Designing a minibinder against an Rrf2 family transcriptional regulator

How does a small protein grip a surface crowded with positive charge? This site on an Rrf2 family transcriptional regulator presents the arginines R45, R46, R52, R53 and R61 around G49 and W67. Arginine is flexible and well hydrated, so a binder must repay the cost of pinning it down and displacing its water. All structures and outcomes here are computed predictions, plausible but untested by experiment.

The target sequence is: MSANSRLTIAAHALAWIGLYQRQGHEVATSEQIAASANTNPVVIRRLLGELRRSGLVESRRGVGAGWSLARELGSMTLLDVYEAVEPGPLFAMHRTTPDQGCVVGHGIQPAMRDVYEGIEETVRHELARVTLEDVLRNVLATPR

The 63-residue starting binder, our first lead, is: DEDEELDEGDLLAIKAYGAFLAAKGIPKSYEELLAEYAAMSNEEQDYWFIQGFELEEKMRKAA

Computed backbone of the complex, before any changes:
Amino acid sequence: MSANSRLTIAAHALAWIGLYQRQGHEVATSEQIAASANTNPVVIRRLLGELRRSGLVESRRGVGAGWSLARELGSMTLLDVYEAVEPGPLFAMHRTTPDQGCVVGHGIQPAMRDVYEGIEETVRHELARVTLEDVLRNVLATPR
Amino acid sequence: DEDEELDEGDLLAIKAYGAFLAAKGIPKSYEELLAEYAAMSNEEQDYWFIQGFELEEKMRKAA
């Protein structure tokens, strides 16, 4: 049950880069994004790396190195981001293998896995309904 | 929070930096490279982090 902020910060980064590019800029740096998120640039850089491996951002090498969107915000869902940053399972199993000689110990992890997979599928379904364009639209509609 | 464990991207960045120095005749130990990378500015770390992706891609194509 990790209440991590990886999905939110990744969505923040993508929306920020998208808006920055609409303002005429080619690339964004980890430091610029981190300032907006009020977080450590190292955290942003690592998330951007994961987003790049999943095809959501591109990187620009050499002088003026930075990050840009690989595709339009309207073509990205929160599910795409969720899968790119792999926040891990919502619920964890036992840290050690249960007693396999016990009928409950033997069967509990498979039984709970079925329950958890159902929950994960519901979460994924809901995330697929929201695009990063929707997120940015909601951001821009927020009173100041 | 990932501050205690090195990210795969950071390891690639350190390898790219080390390869650059070695090509210049300045080979360094992993401990030295790690310390130097950690002390770099954020802009410099972005540079080597991105170079790490280039190194990974070049190695993959060479295989």

Judge the L6V/E8Q/D10A/D46Q variant: does predicted binding drop? Yes, sharply, and no reliable pose emerges. In the lead, binder D10 forms a salt bridge with target R46, while binder D46 pairs with target R45 and hydrogen-bonds to target S30. Losing both charges probably matters more than changing the peripheral L6 and E8.

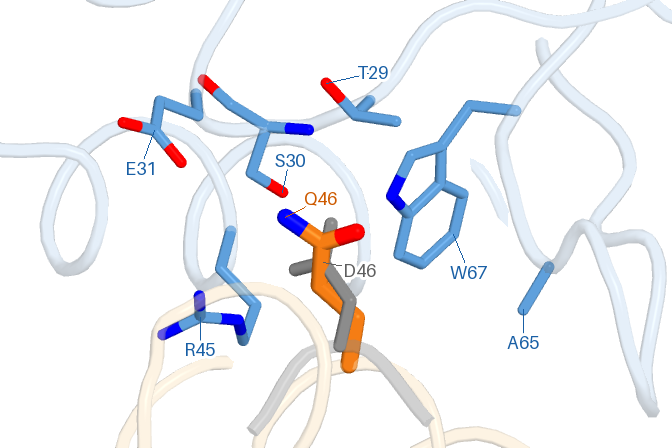
D46Q overlaid on the earlier pose near target S30 and R45, with the old side chain gray, the new one orange and target residues blue. Throughout, dashed lines are the polar contacts of just the one model drawn; only those that persist from model to model count as bonds in the text.

If E2K/D46Y were made, would you expect a stronger or weaker binder? Much weaker, with its placement uncertain. Binder E2 only grazes target R46, so suspicion falls on the bulky, neutral tyrosine, which cannot reproduce the aspartate's salt bridge to target R45.

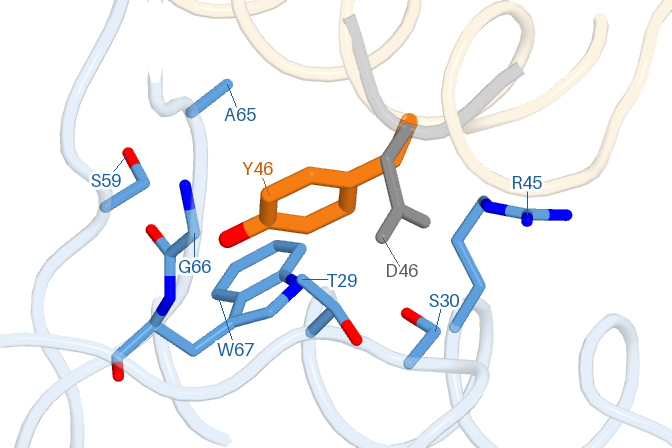
D46Y overlaid on the earlier pose near target S30, R45 and W67.

Is D1S/D7S/A16V/D46N likely to make the binder stickier? No, likely far less sticky, with no dependable pose. Binder D1 and A16 have no lasting target contact, and D7 rests against target R46. Asparagine keeps the shape of binder D46 without its charge, hinting that shape alone is insufficient.

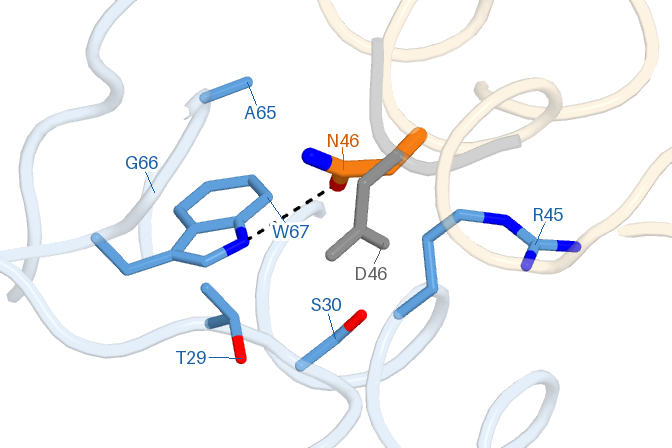
D46N beside target S30, R45 and W67.

Tell me whether I50F/E57M gains or loses predicted affinity. It loses heavily, and its docking is unresolved. Binder I50, in helix 3, nestles against target S59, R61, A65, G66 and W67, where a phenyl ring may fit poorly. Methionine also forfeits the salt bridge from binder E57 to target R52.

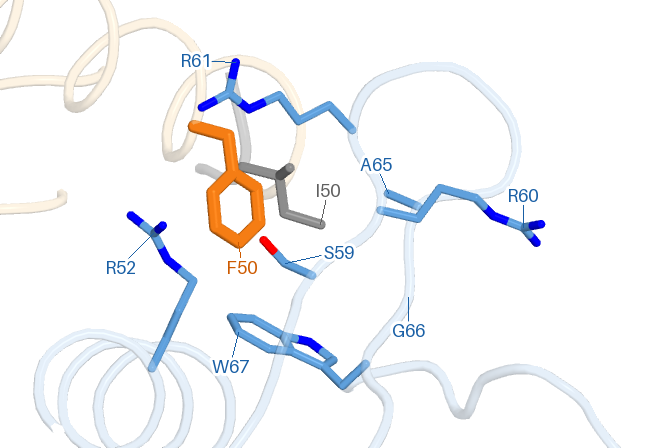
I50F among target S59, R61, A65, G66 and W67.

Consider E5N/F49Q/E54W/E56D: does modelled binding fall? Yes, steeply, leaving no trustworthy pose. Binder F49 lies against target R45, G49 and W67, a patch that glutamine may cover poorly. The variant also enlarges binder E54, beside target R61, and shortens binder E56, which pairs with target R53, so the cause is unclear.

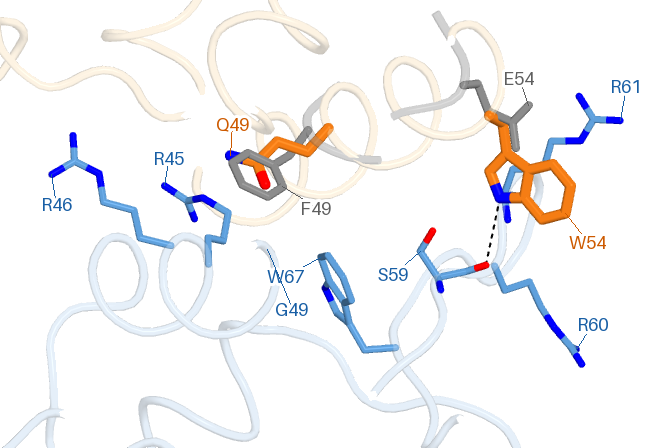
E54W and F49Q near target R45, G49, R61 and W67.

With Q45M/D46N/F49W/F53P, would you predict a stronger or weaker binder? Far weaker, without a settled pose. These mutations remove binder Q45's hydrogen-bonding amide and D46's charge, both directed at target R45, and enlarge F49. Proline may also distort helix 3 where binder F53 meets target G49, R52 and R53.

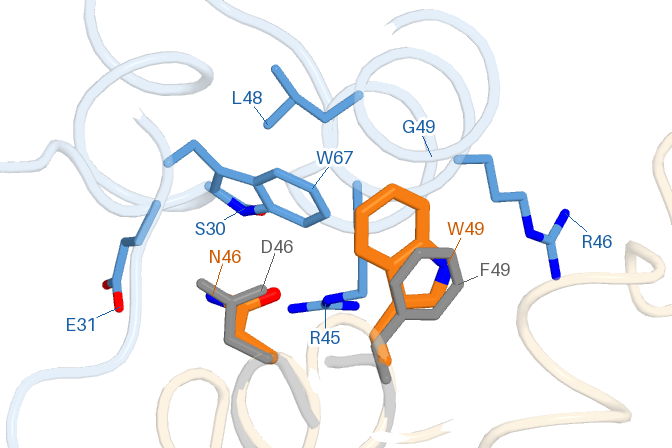
F49W and D46N overlaid on the earlier pose near target S30, R45 and W67.

Is L6D/D10W likely to tighten the grip? No, likely much looser, and the complex is uncertain. Binder L6 has no regular target partner, which points toward position 10 in helix 1. Tryptophan can stack on arginine but cannot replace the salt bridge to target R46.

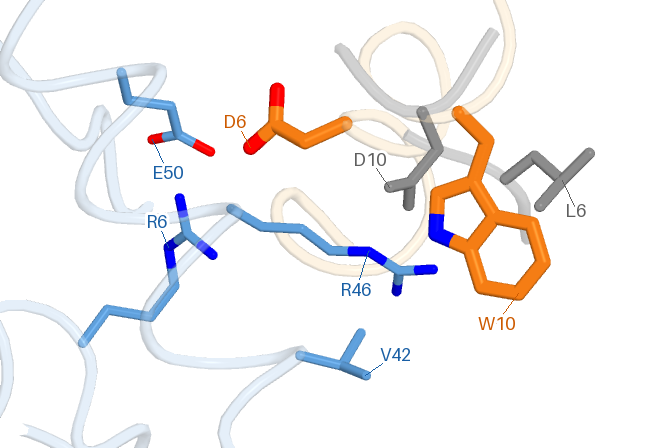
L6D and D10W overlaid on the earlier pose near target V42 and R46.

Does E5D/D46N/F49W/F53D gain or lose computed affinity? It loses a great deal, with no convincing pose. Binder E5 lies outside the interface, but the other mutations neutralize D46, enlarge F49 and put a charge where F53 covers target G49. Any of these could be responsible.

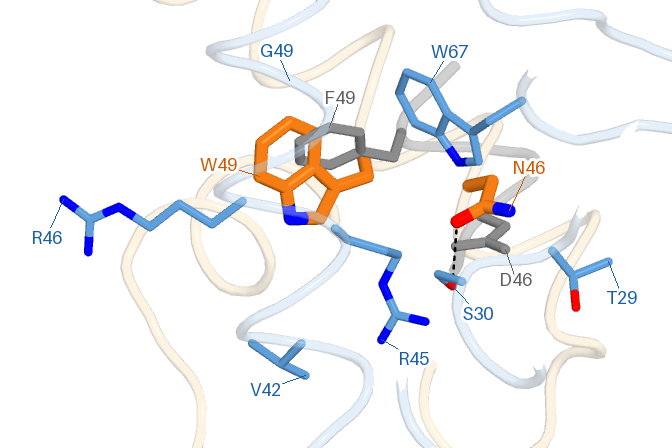
F49W and D46N near target S30, R45, G49 and W67.

Judge D10E/F53L/E54D: does predicted binding drop? No, it climbs, and this becomes the current lead. Binder E10 preserves the salt bridge to target R46. Binder L53 still touches target G49 and R52, trading R53 for W67. Where binder E54 merely leaned on target R61, the shorter D54 forms salt bridges with target R52 and R61. Better charge placement plausibly helps, though no mutation is isolated.

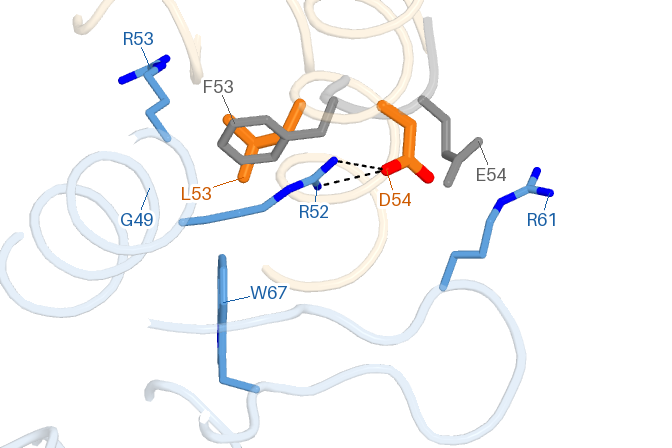
F53L and E54D beside target R52, R61 and W67.

If E5A/Q45K/I50V were made, would you expect a stronger or weaker binder? Weaker. Binder position 5 loses a glancing contact with target R46, and binder K45 touches target R45 without the former hydrogen bond. Binder V50 keeps target S59 and W67 but loses R61, A65 and G66, suggesting that valine underfills the space. Binder N42 also loses its backbone hydrogen bond to target R45, and binder Y47 leaves target G62.

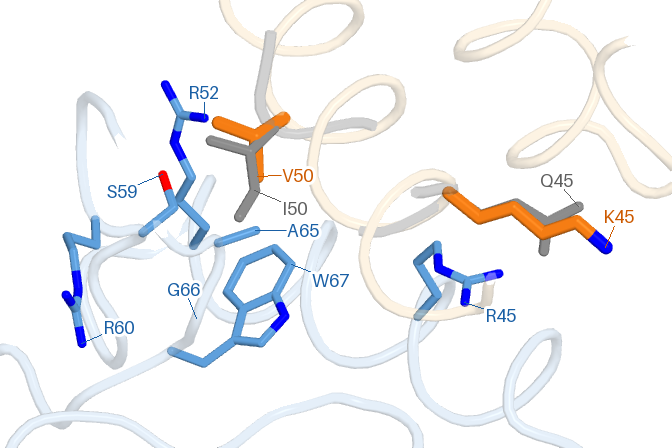
I50V and Q45K near target R45, S59 and W67.

Is D7S/G9F likely to make the binder stickier? Yes, likely stickier, and it becomes the current lead. Binder S7 hydrogen-bonds to target R46 and removes a negative charge near target E50. Binder G9 only brushed target R53, whereas F9 spreads across target R46, G49, E50 and R53. Binder E8 gains a salt bridge to target R53, and binder E10 settles against target R46. Added burial and reduced repulsion may both contribute.

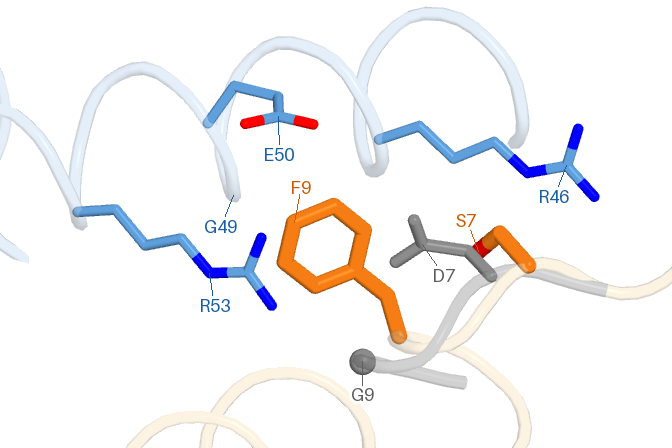
G9F and D7S against target R46, G49, E50 and R53.

Tell me whether E10Q/F49E/Q51W gains or loses modelled affinity. It loses substantially. Binder Q10 gives up target R46 and only skims V42, while binder W51 makes fuller contact with target R61. Binder E49 gains a salt bridge to target R45 but loses W67. Binder D46 meanwhile swaps its own bridge to that arginine for a hydrogen bond to target W67, so the new acid seems to displace an existing partner.

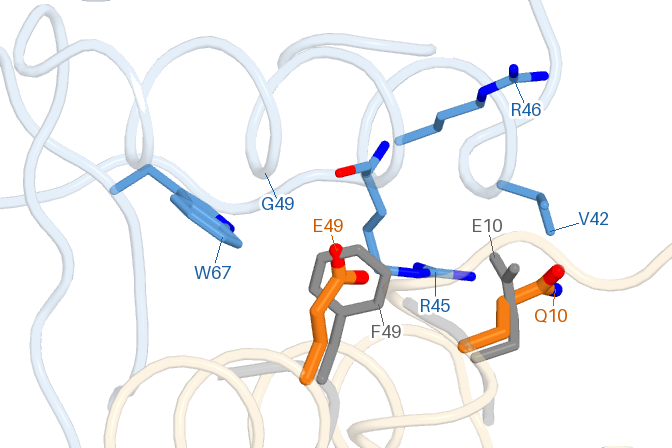
F49E and E10Q near target R45, R46 and W67.

Consider I26Q/L34K/A38L/K58E: does computed binding fall? No, it rises, and this variant takes over as the current lead. None of the new residues holds a lasting target contact. Replacing binder K58 removes a positive charge near target R61, which may ease repulsion. Contacts cannot explain any contribution from the other mutations, in a loop and helix 2.

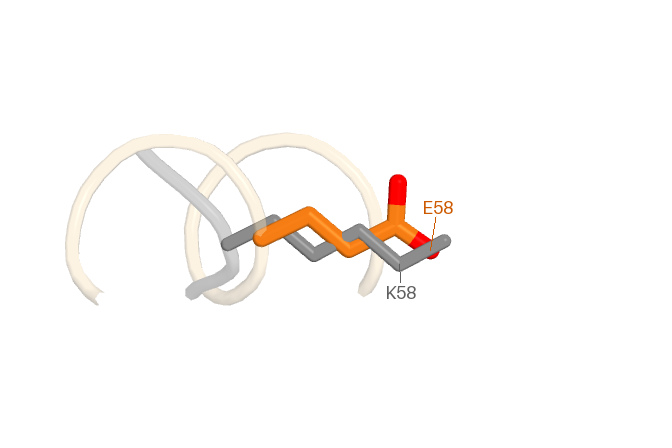
K58E, with no target residue close enough to be drawn.

With E8D/I50R/L53S/D54S, would you predict a stronger or weaker binder? Much weaker, with no reliable placement. Arginine puts a long cation into binder I50's niche beside target R61. The serines remove binder L53's hydrophobic cover and D54's salt bridges, and the shortened binder D8 may not reach target R53.

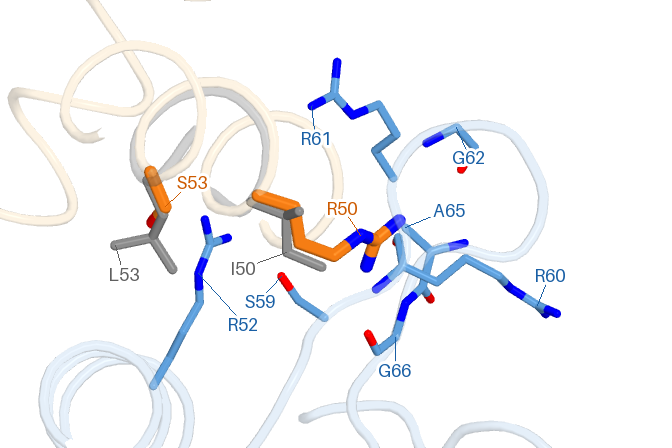
I50R and L53S overlaid on the earlier pose near target R52, S59 and R61.

Is S7D/D46N likely to strengthen the grip? No, likely far weaker. Binder D7 gains a salt bridge to target R46, but binder N46, though hydrogen-bonded to target S30 and R45, loses the charge pairing and the bond to the S30 backbone. Binder N42 loses its backbone bond to target R45, and binder I50 slips from target A65 and G66. The missing charge may loosen helix 3, although S7D could share the blame.

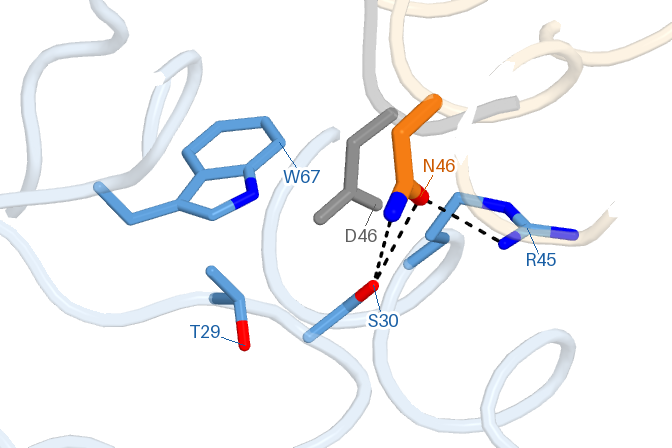
D46N beside target S30 and R45.

Does F9Y/F49Q/I50V gain or lose predicted affinity? It loses greatly, and its pose is uncertain. Tyrosine adds a hydroxyl to the binder ring covering target R46, G49, E50 and R53. Changing binder F49 and I50 together probably thins the hydrophobic contact around target W67.

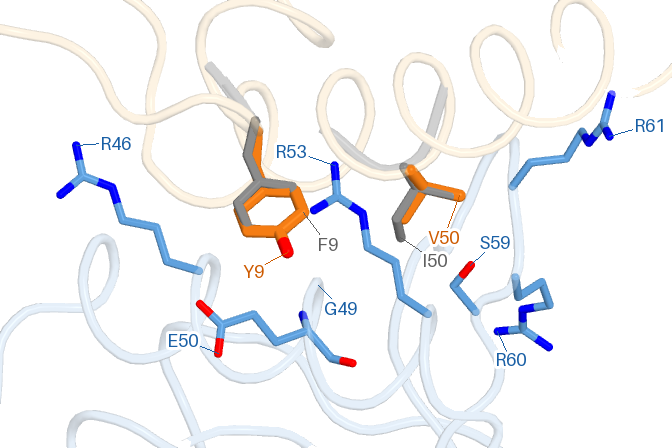
I50V and F9Y overlaid on the earlier pose near target R46, E50, R53 and S59.

The best design carries D10E/F53L/E54D, D7S/G9F and I26Q/L34K/A38L/K58E. It is predicted to bind far better than the start, with a confidently modelled interface.

Its sequence is: DEDEELSEFELLAIKAYGAFLAAKGQPKSYEELKAEYLAMSNEEQDYWFIQGLDLEEEMRKAA

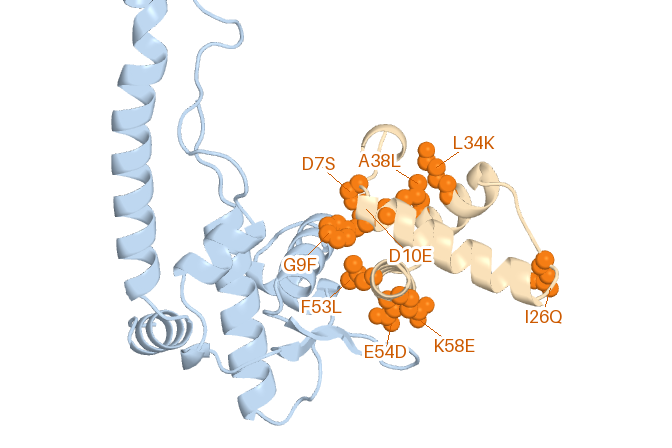
The final complex, with the target pale blue, the binder pale orange and side chains that differ from the start as orange spheres.

So what does this target want? The predictions favor hydrophobic contacts bordered by well-placed acids. On helix 3, binder F49, I50 and L53 gather around target W67, while F9 from helix 1 covers target G49 and its neighbors. Binder D46 joins target S30 and R45, and every variant replacing it fares much worse, although always alongside other mutations. The other favored acids are binder E10 for target R46, D54 for target R52 and R61, E57 for target R52, and E8 and E56 for target R53. Neutral polar groups suit binder positions 7 and 45, where serine and glutamine hydrogen-bond to arginines.

The predictions discourage neutralizing binder positions 10 and 46, resizing I50, making positions 49 or 53 polar, and placing positive charge near target R61. An extra salt bridge is not automatically a modelled gain, especially when established contacts disappear with it.